# Antibody Fv design against a VapC family toxin

The target is a bacterial type II toxin-antitoxin system VapC family toxin.

Target sequence: MITAVADSHVLNWYLSGDKPLSDSARQHLETTLTNRDQIAVSTISIVELIYLTEKGRIGSKILTSLTTDLSEANGLFKEIPLDIQVARAFTRIVHADIPEMFDRVIAATALMLNVPLITADHKIRAANIPTIW

Starting Fv, numbered sequentially along each chain: VH: DVQLVESGGGLVQPGGSRKLSCAASGFTIYRYNMHWVRQAPEMGLEWVAYIKRLSEFEYYGDTVKGRFTISRDNPKNTLFLQMTSLRSEDTAMYYCARQDLSPTGSSGGMNYWGQGTSVTVSS VL: NIMLTQSPSSLAVSAGERVTMSCKSTQSLLDKSSKKNYLAWYQQKPGQSPKLLIYWASTRHSGVPDRFTGSGSGTDFTLTINSVQPEDLAVYYCHQFDDGHTFGGGTKLEIK

The predicted pose of the binder on its target:
């Protein structure tokens, strides 16, 4: 069962083990893992990580960690493709609330799945969608 | 029942290489921070390396950086330590250990340890 | 790098006595967010692998006898054995896991 969607920053922080995750986000991720449930990752987030890796903005180990986990039988993450169902949900988000297209796709994925979005982004957290931080 | 069994130790010459194994049972190693800790004869414990759960991030003690590589084979539920450029000061008993987690995901102590495998670096 | 200094390096006591040993860190191990001190204590009996006694400075691991007590915060930590038993003959190590991983040099406990 999918319990939430994670954005690219949450993925980076969780996979590297750095301490920037909020207690609420960390607890949700750990409960999901303990229950053998999953966290959704949009294909757009994977594309973003590839782009950032190519530009040298992040190390390659984040992407390899994520792709390994996606292939792992005991993994935490599940890829959710950007398809017509996500695109329909995209129209439910007011552009003024989430103007960045990548963020809006990630939020639309959460709406389509009817689960919260784990994010530290202040604009997304102020939008009318369920978030965890 | 959780069990960790190290193997692959032995005598090696300075400058040589050796790969240690730690076979795990009773749990899935991918889901835990897994460590190597060593103890030279009549000395204290020295942390060597760990591989982060749910990721490919590896961390090393200063004395082994660049010479040792930690890895795991998830289908075989086995942890490894590849040692190269071995020195006499690497002579030690090598333990693998699993770091526990709280229900909320906070790291705890190393609760499960293997029996160790001995490495002697001698000319 | 965080260093840990344990004292004394060794001590000998009679069974039934109270024992106190120290672990001092060069940096605070208290995480302000979680309010946890990332310090653990281990017991290593002769010829055996280490065993976890205490984590988060004062939380007793399951199955560890009540006579073992961890205390302290920040940079100064103490392991206390109230009424030492013959089977407590061991070397005791502290371990920090706040920034990297470090073990102290150990305190050897002997029973007279």

Every structure and every effect on binding described here is computed, and none is measured.

## 1. VH Y30R/E56Q

In the VH Y30R/E56Q variant, the binder's predicted hold on the target is far weaker than in the starting design, which remains the template. In the template, VH Y30 (CDR-H1) hydrogen-bonds to target D69 and lies against target D69, E72 and N74. VH E56 (CDR-H2) touches target S65 and T68, with a backbone hydrogen bond to S65.

Arginine might seem suited to the acidic patch, but it gives up the flat ring, while glutamine removes a negative charge. The variant has no reliable docked structure, and either mutation could be responsible.

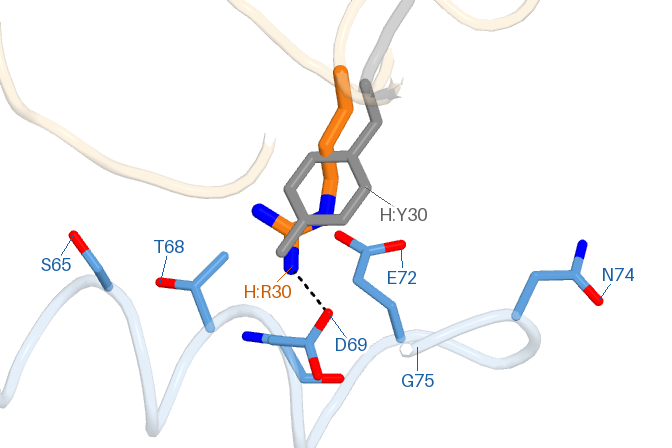
VH Y30R near target D69, E72 and N74, with the old side chain gray, the new one orange and target residues blue. Here and below, any dashes link polar atoms that lie close in one sampled model; some don't hold up in repeat predictions, and the text doesn't count them.

## 2. VH R31L

VH R31L gives a large loss in predicted affinity and is dropped. VH R31 (CDR-H1) rests on target L33 and hydrogen-bonds to its backbone, though it also sits near the like charge of target R36. Leucine removes that repulsion, but its side chain cannot form hydrogen bonds. The model cannot place the variant with confidence, which suggests that polar contact here matters more than relief of the charge.

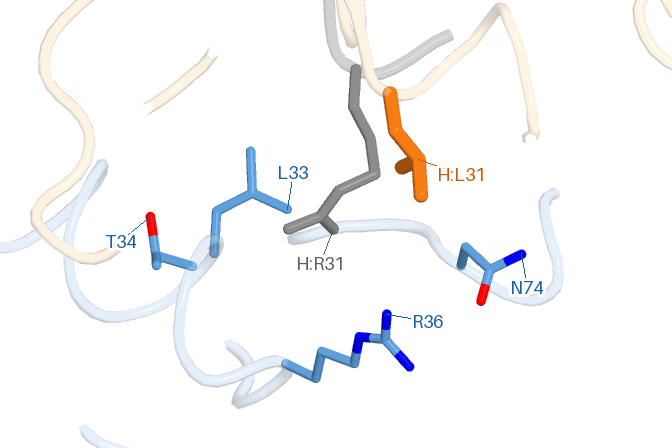
VH R31L beside target L33, T34, R36 and N74.

## 3. VH T28D

Predicted binding by the VH T28D variant trails that of the template, so threonine stays. VH T28 (CDR-H1) packs against target N74, and aspartate turns this into a hydrogen bond. VH R31 also gains a bond to the target N74 backbone, and VH E58 forms a salt bridge with target K61. These added contacts do not explain the loss, though the cost of stripping water from a carboxylate may contribute.

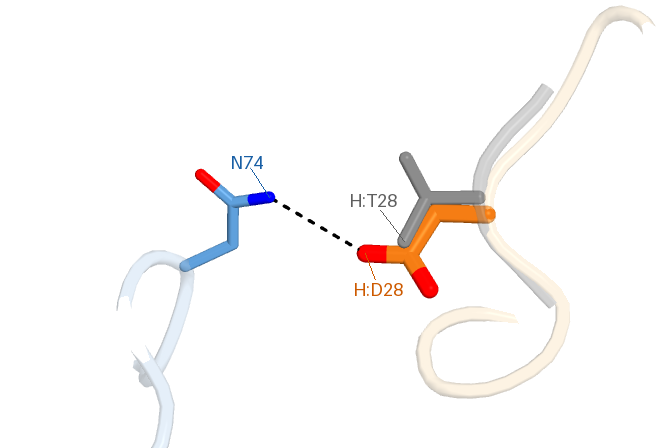
VH T28D next to target N74.

## 4. VH Y30T/R31A

VH Y30T/R31A is flagged for a large predicted affinity loss and is not kept. Both side chains shrink, and no dependable pose emerges. Threonine probably cannot reach target D69 as tyrosine does, and alanine has no side-chain donor for the target L33 backbone. The two effects cannot be separated.

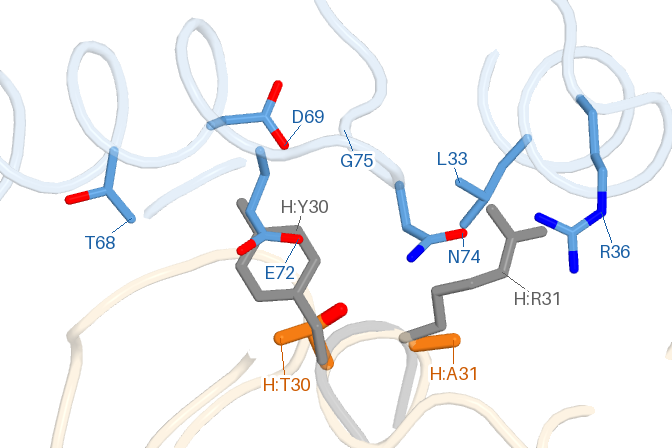
VH Y30T/R31A laid onto the earlier design's pose, near target L33, R36, D69, E72 and N74.

## 5. VH Y30E/L54M/T104G

Per the model, VH Y30E/L54M/T104G probably lowers affinity sharply, and the template stands. Glutamate would put a negative charge beside target D69 and E72. Methionine replaces VH L54 (CDR-H2), which packs against target Y14 and L33, with a more flexible chain. Glycine removes the side chain of VH T104 (CDR-H3), which touches target Q27. Repulsion is a plausible cause, but with three mutations and an uncertain pose it remains an inference.

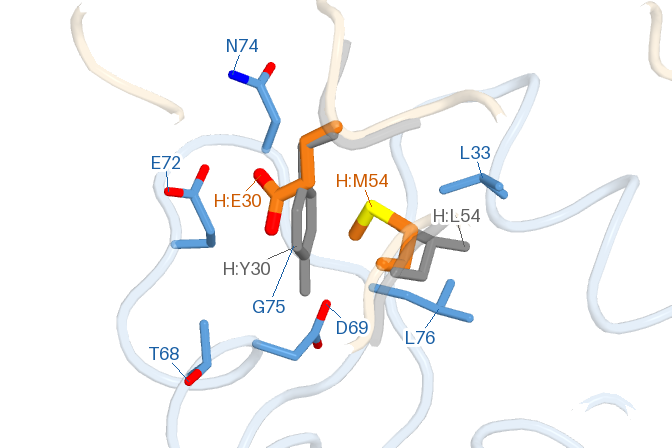
VH L54M and Y30E laid onto the earlier design's pose, near target L33, D69, E72 and L76.

## 6. VH S55H

As a result of VH S55H, predicted affinity decreases steeply, and serine is retained. VH S55 (CDR-H2) sits against target L15 and hydrogen-bonds to its backbone. A short hydroxyl side chain suits such a close approach to the main chain. The histidine variant fails to dock convincingly, perhaps because the ring needs more room than the site offers.

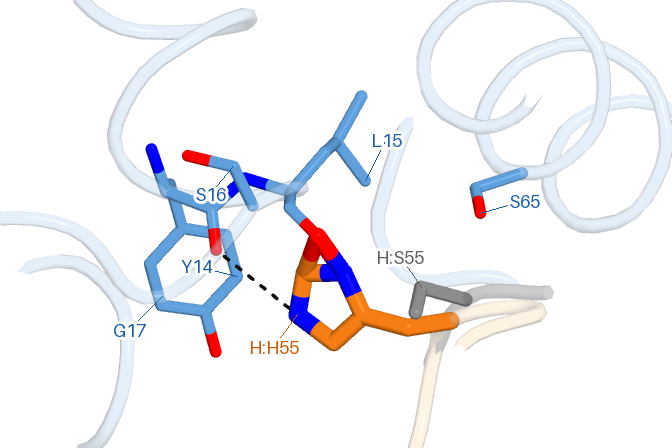
VH S55H near target Y14, L15, S16, G17 and S65.

## 7. VH Y30R/S55Q

With VH Y30R/S55Q, the modelled hold on the target is much weaker, and neither mutation is kept. The pair disturbs both the ring contact at target D69 and the short hydrogen bond at target L15, leaving no trustworthy pose. Glutamine can donate a hydrogen bond but is considerably longer than serine. Crowding would fit step 6, although VH Y30R could also account for the loss.

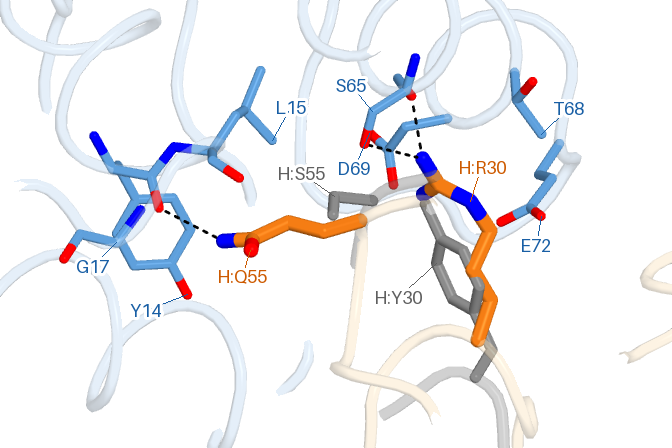
VH Y30R/S55Q near target Y14, L15, D69 and E72.

## 8. VH R53H

VH R53H brings a predicted affinity gain and becomes the template. VH R53 (CDR-H2) forms a salt bridge with target E30, whereas histidine hydrogen-bonds to and packs against both target E30 and Y14. Nearby, VH L54 picks up target L76, and VH R31 gains contact with target R36 and a bond to the target N74 backbone. A compact polar ring that engages two residues appears to suit this site better than a long, charged chain.

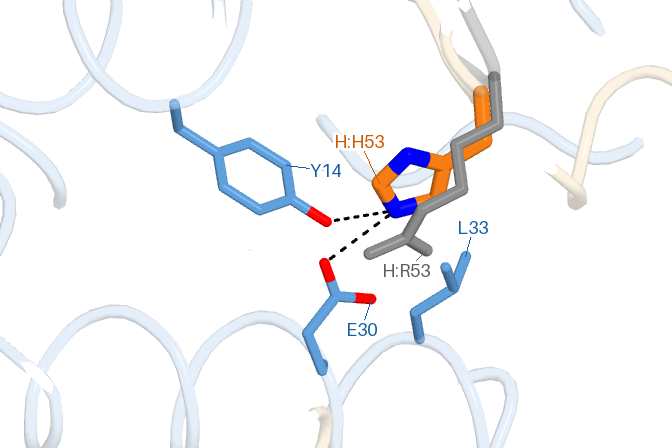
VH R53H with target Y14, E30 and L33.

## 9. VH S55N/E56W/G105K

Computed binding by the VH S55N/E56W/G105K variant falls far behind that of the template, and the set is discarded. In the template, VH S55 bonds to the target L15 backbone and VH E56 lies against target K61 and S65. VH G105 (CDR-H3) bonds through its backbone to target R26. All three replacements add bulk, and lysine would bring a positive charge toward target R26. The pose is too uncertain to single out a cause.

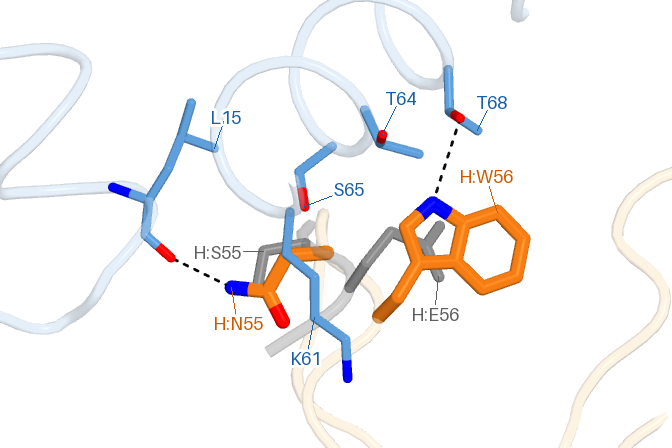
VH E56W and S55N near target L15, K61, T64, S65 and T68.

## 10. VH K52Y/F57I

The model flags VH K52Y/F57I for a large affinity loss, leaving the template unchanged. Both positions are in CDR-H2. VH K52 bonds to the target Y14 backbone and runs along target L15, S16 and G17, while VH F57 covers target L15, S16, K61 and I62. Tyrosine replaces a flexible cationic donor with a rigid ring, and isoleucine offers less surface than phenylalanine. Either might explain why no credible pose is found.

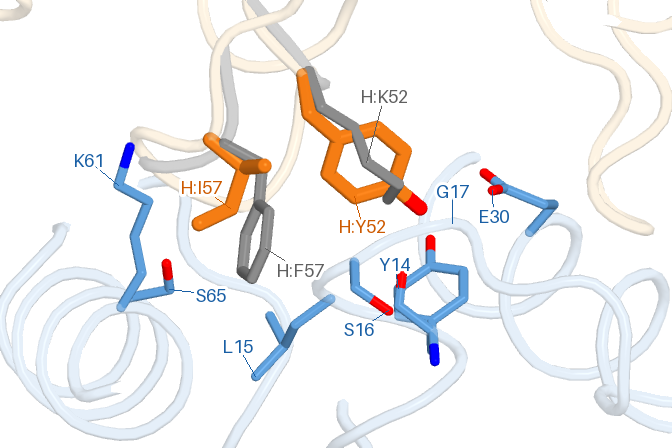
VH K52Y/F57I laid onto the earlier design's pose, near target Y14, L15, S16, G17 and K61.

## 11. VH S55Q with VL S33I

According to the model, VH S55Q with VL S33I probably lowers affinity greatly, and both are dropped. VL S33 (CDR-L1) touches target D23, a charged partner poorly suited to isoleucine. The variant's placement is unreliable and neither mutation is isolated. Still, histidine, asparagine and glutamine in place of VH S55 all accompany large predicted losses, consistent with a tight space at target L15.

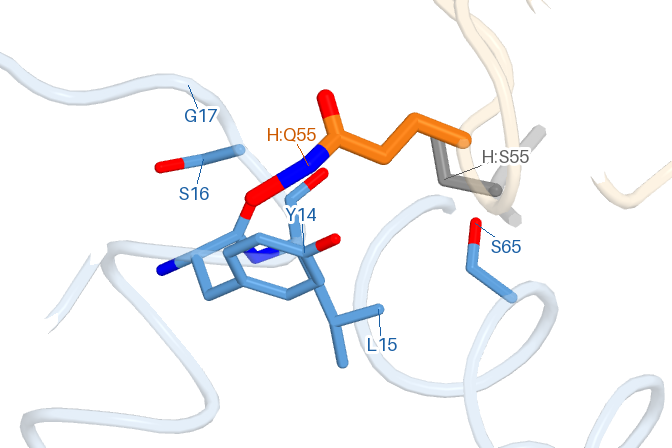
VH S55Q near target Y14, L15, S16, G17 and S65.

## 12. VH R31H/K52R/L54I

With VH R31H/K52R/L54I, predicted affinity increases, and all three mutations enter the template. VH H31 keeps contact with target L33 and N74 and the bond to the N74 backbone. It loses the bond to target L33 but also sheds the like-charge pairing with target R36. Unlike leucine or alanine, histidine can still hydrogen-bond through its side chain.

VH R52 bonds to the backbones of both target Y14 and L15, where lysine bonds only to Y14. VH I54 keeps target L33 and L76 and trades Y14 for D69 and F77. Elsewhere, VH L101 meets target E30 and VL S34 meets target D23, while VH H53 loses its bond to target E30. Less repulsion, extra backbone bonding and repacking may each help, but the gain belongs to the set.

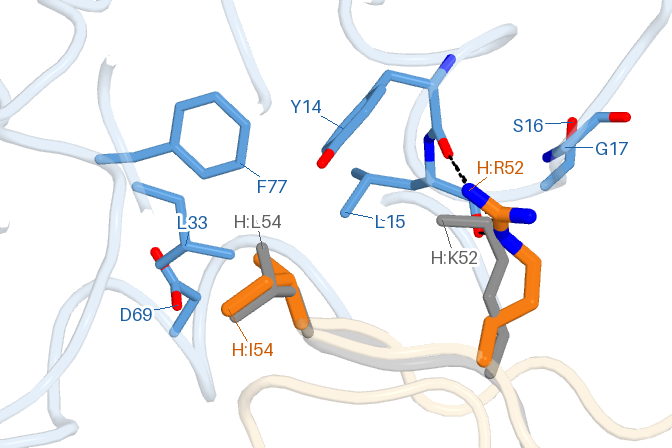
VH L54I and K52R with target Y14, L15, S16, G17, L33, D69 and F77.

## 13. VL Y38D

In the VL Y38D variant, the predicted hold on the target is essentially unchanged, so the template stays. VL Y38 (CDR-L1) only grazes target D23, and aspartate makes no lasting contact. VH H53 regains its bond to target E30 but loses packing on target Y14. VH I54 exchanges target D69 for Y14, and VH E56 loses target K61. The result fits a peripheral position that contributes little directly.

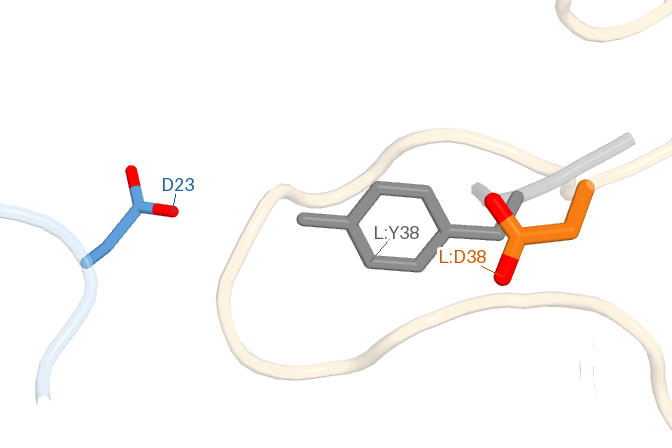
VL Y38D and target D23.

## 14. VH S107R with VL Y38D

VH S107R with VL Y38D yields a predicted affinity gain, and both are carried forward. Position 107 of VH (CDR-H3) makes no persistent target contact as serine or arginine, and neither does VL D38. VH G105 regains its backbone bond to target R26. VH H53 again bonds to target E30 and loses packing on Y14, while VH I54 gains target Y14 and loses D69 and F77.

Since VL Y38D alone is neutral, the gain points to VH S107R, either by itself or in partnership with the aspartate. Direct contacts do not explain it, and an effect on CDR-H3 shape is only a possibility.

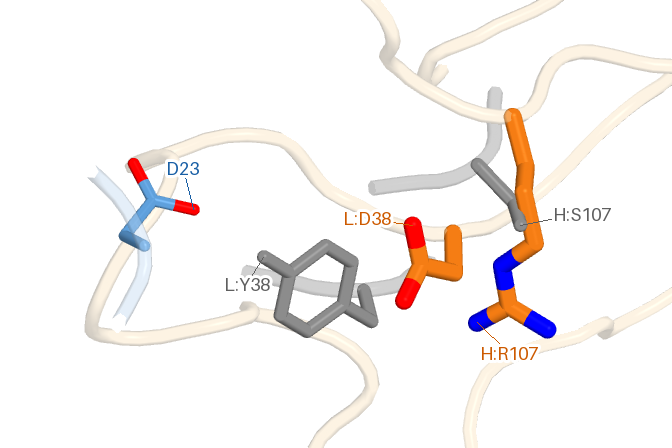
VL Y38D and VH S107R, with target D23.

## The final design and what the target favors

The best design carries VH R31H/K52R/R53H/L54I/S107R and VL Y38D. Its modelled interface is confident, and it is predicted to bind far better than the starting Fv.

Final sequence: VH: DVQLVESGGGLVQPGGSRKLSCAASGFTIYHYNMHWVRQAPEMGLEWVAYIRHISEFEYYGDTVKGRFTISRDNPKNTLFLQMTSLRSEDTAMYYCARQDLSPTGSRGGMNYWGQGTSVTVSS VL: NIMLTQSPSSLAVSAGERVTMSCKSTQSLLDKSSKKNDLAWYQQKPGQSPKLLIYWASTRHSGVPDRFTGSGSGTDFTLTINSVQPEDLAVYYCHQFDDGHTFGGGTKLEIK

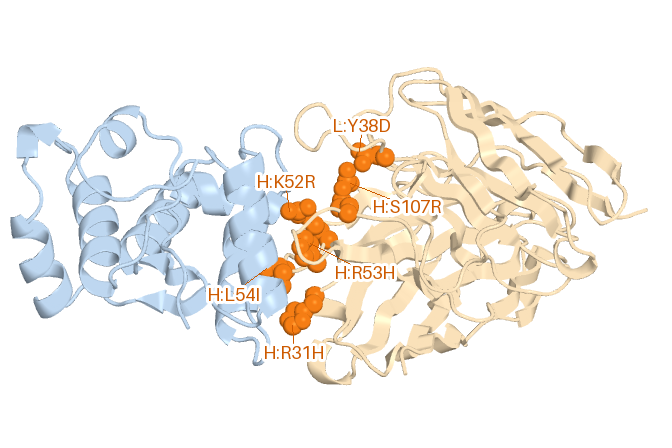
The final complex, with the target pale blue, the binder pale orange and side chains that differ from the start as orange spheres.

The predictions favor an interface carried by CDR-H2 and CDR-H1. Along target Y14, L15 and S16, they favor backbone hydrogen bonds from arginine at VH 52, a small serine at VH 55 and tyrosine at VH 59, with VH F57 spanning across to target K61 and I62. VH 53 suits a polar ring that bonds to target Y14 and E30. VH 54 suits a branched hydrophobic side chain against target Y14, L33 and L76.

In CDR-H1, they favor tyrosine at VH 30 against target D69 and E72, although it is never mutated alone. VH 31 suits a hydrogen-bonding side chain, and in the final model its histidine bonds to target R36 and the target N74 backbone. Supporting hydrogen bonds run from framework VH N74 to target E72, and from the backbones of VH E56 and G105 to target S65 and R26, respectively. Arginine at VH 107 is favored alongside VL D38, though neither contacts the target steadily.

The predictions argue against enlarging VH S55, replacing VH Y30, making VH 31 nonpolar or placing aspartate at VH 28.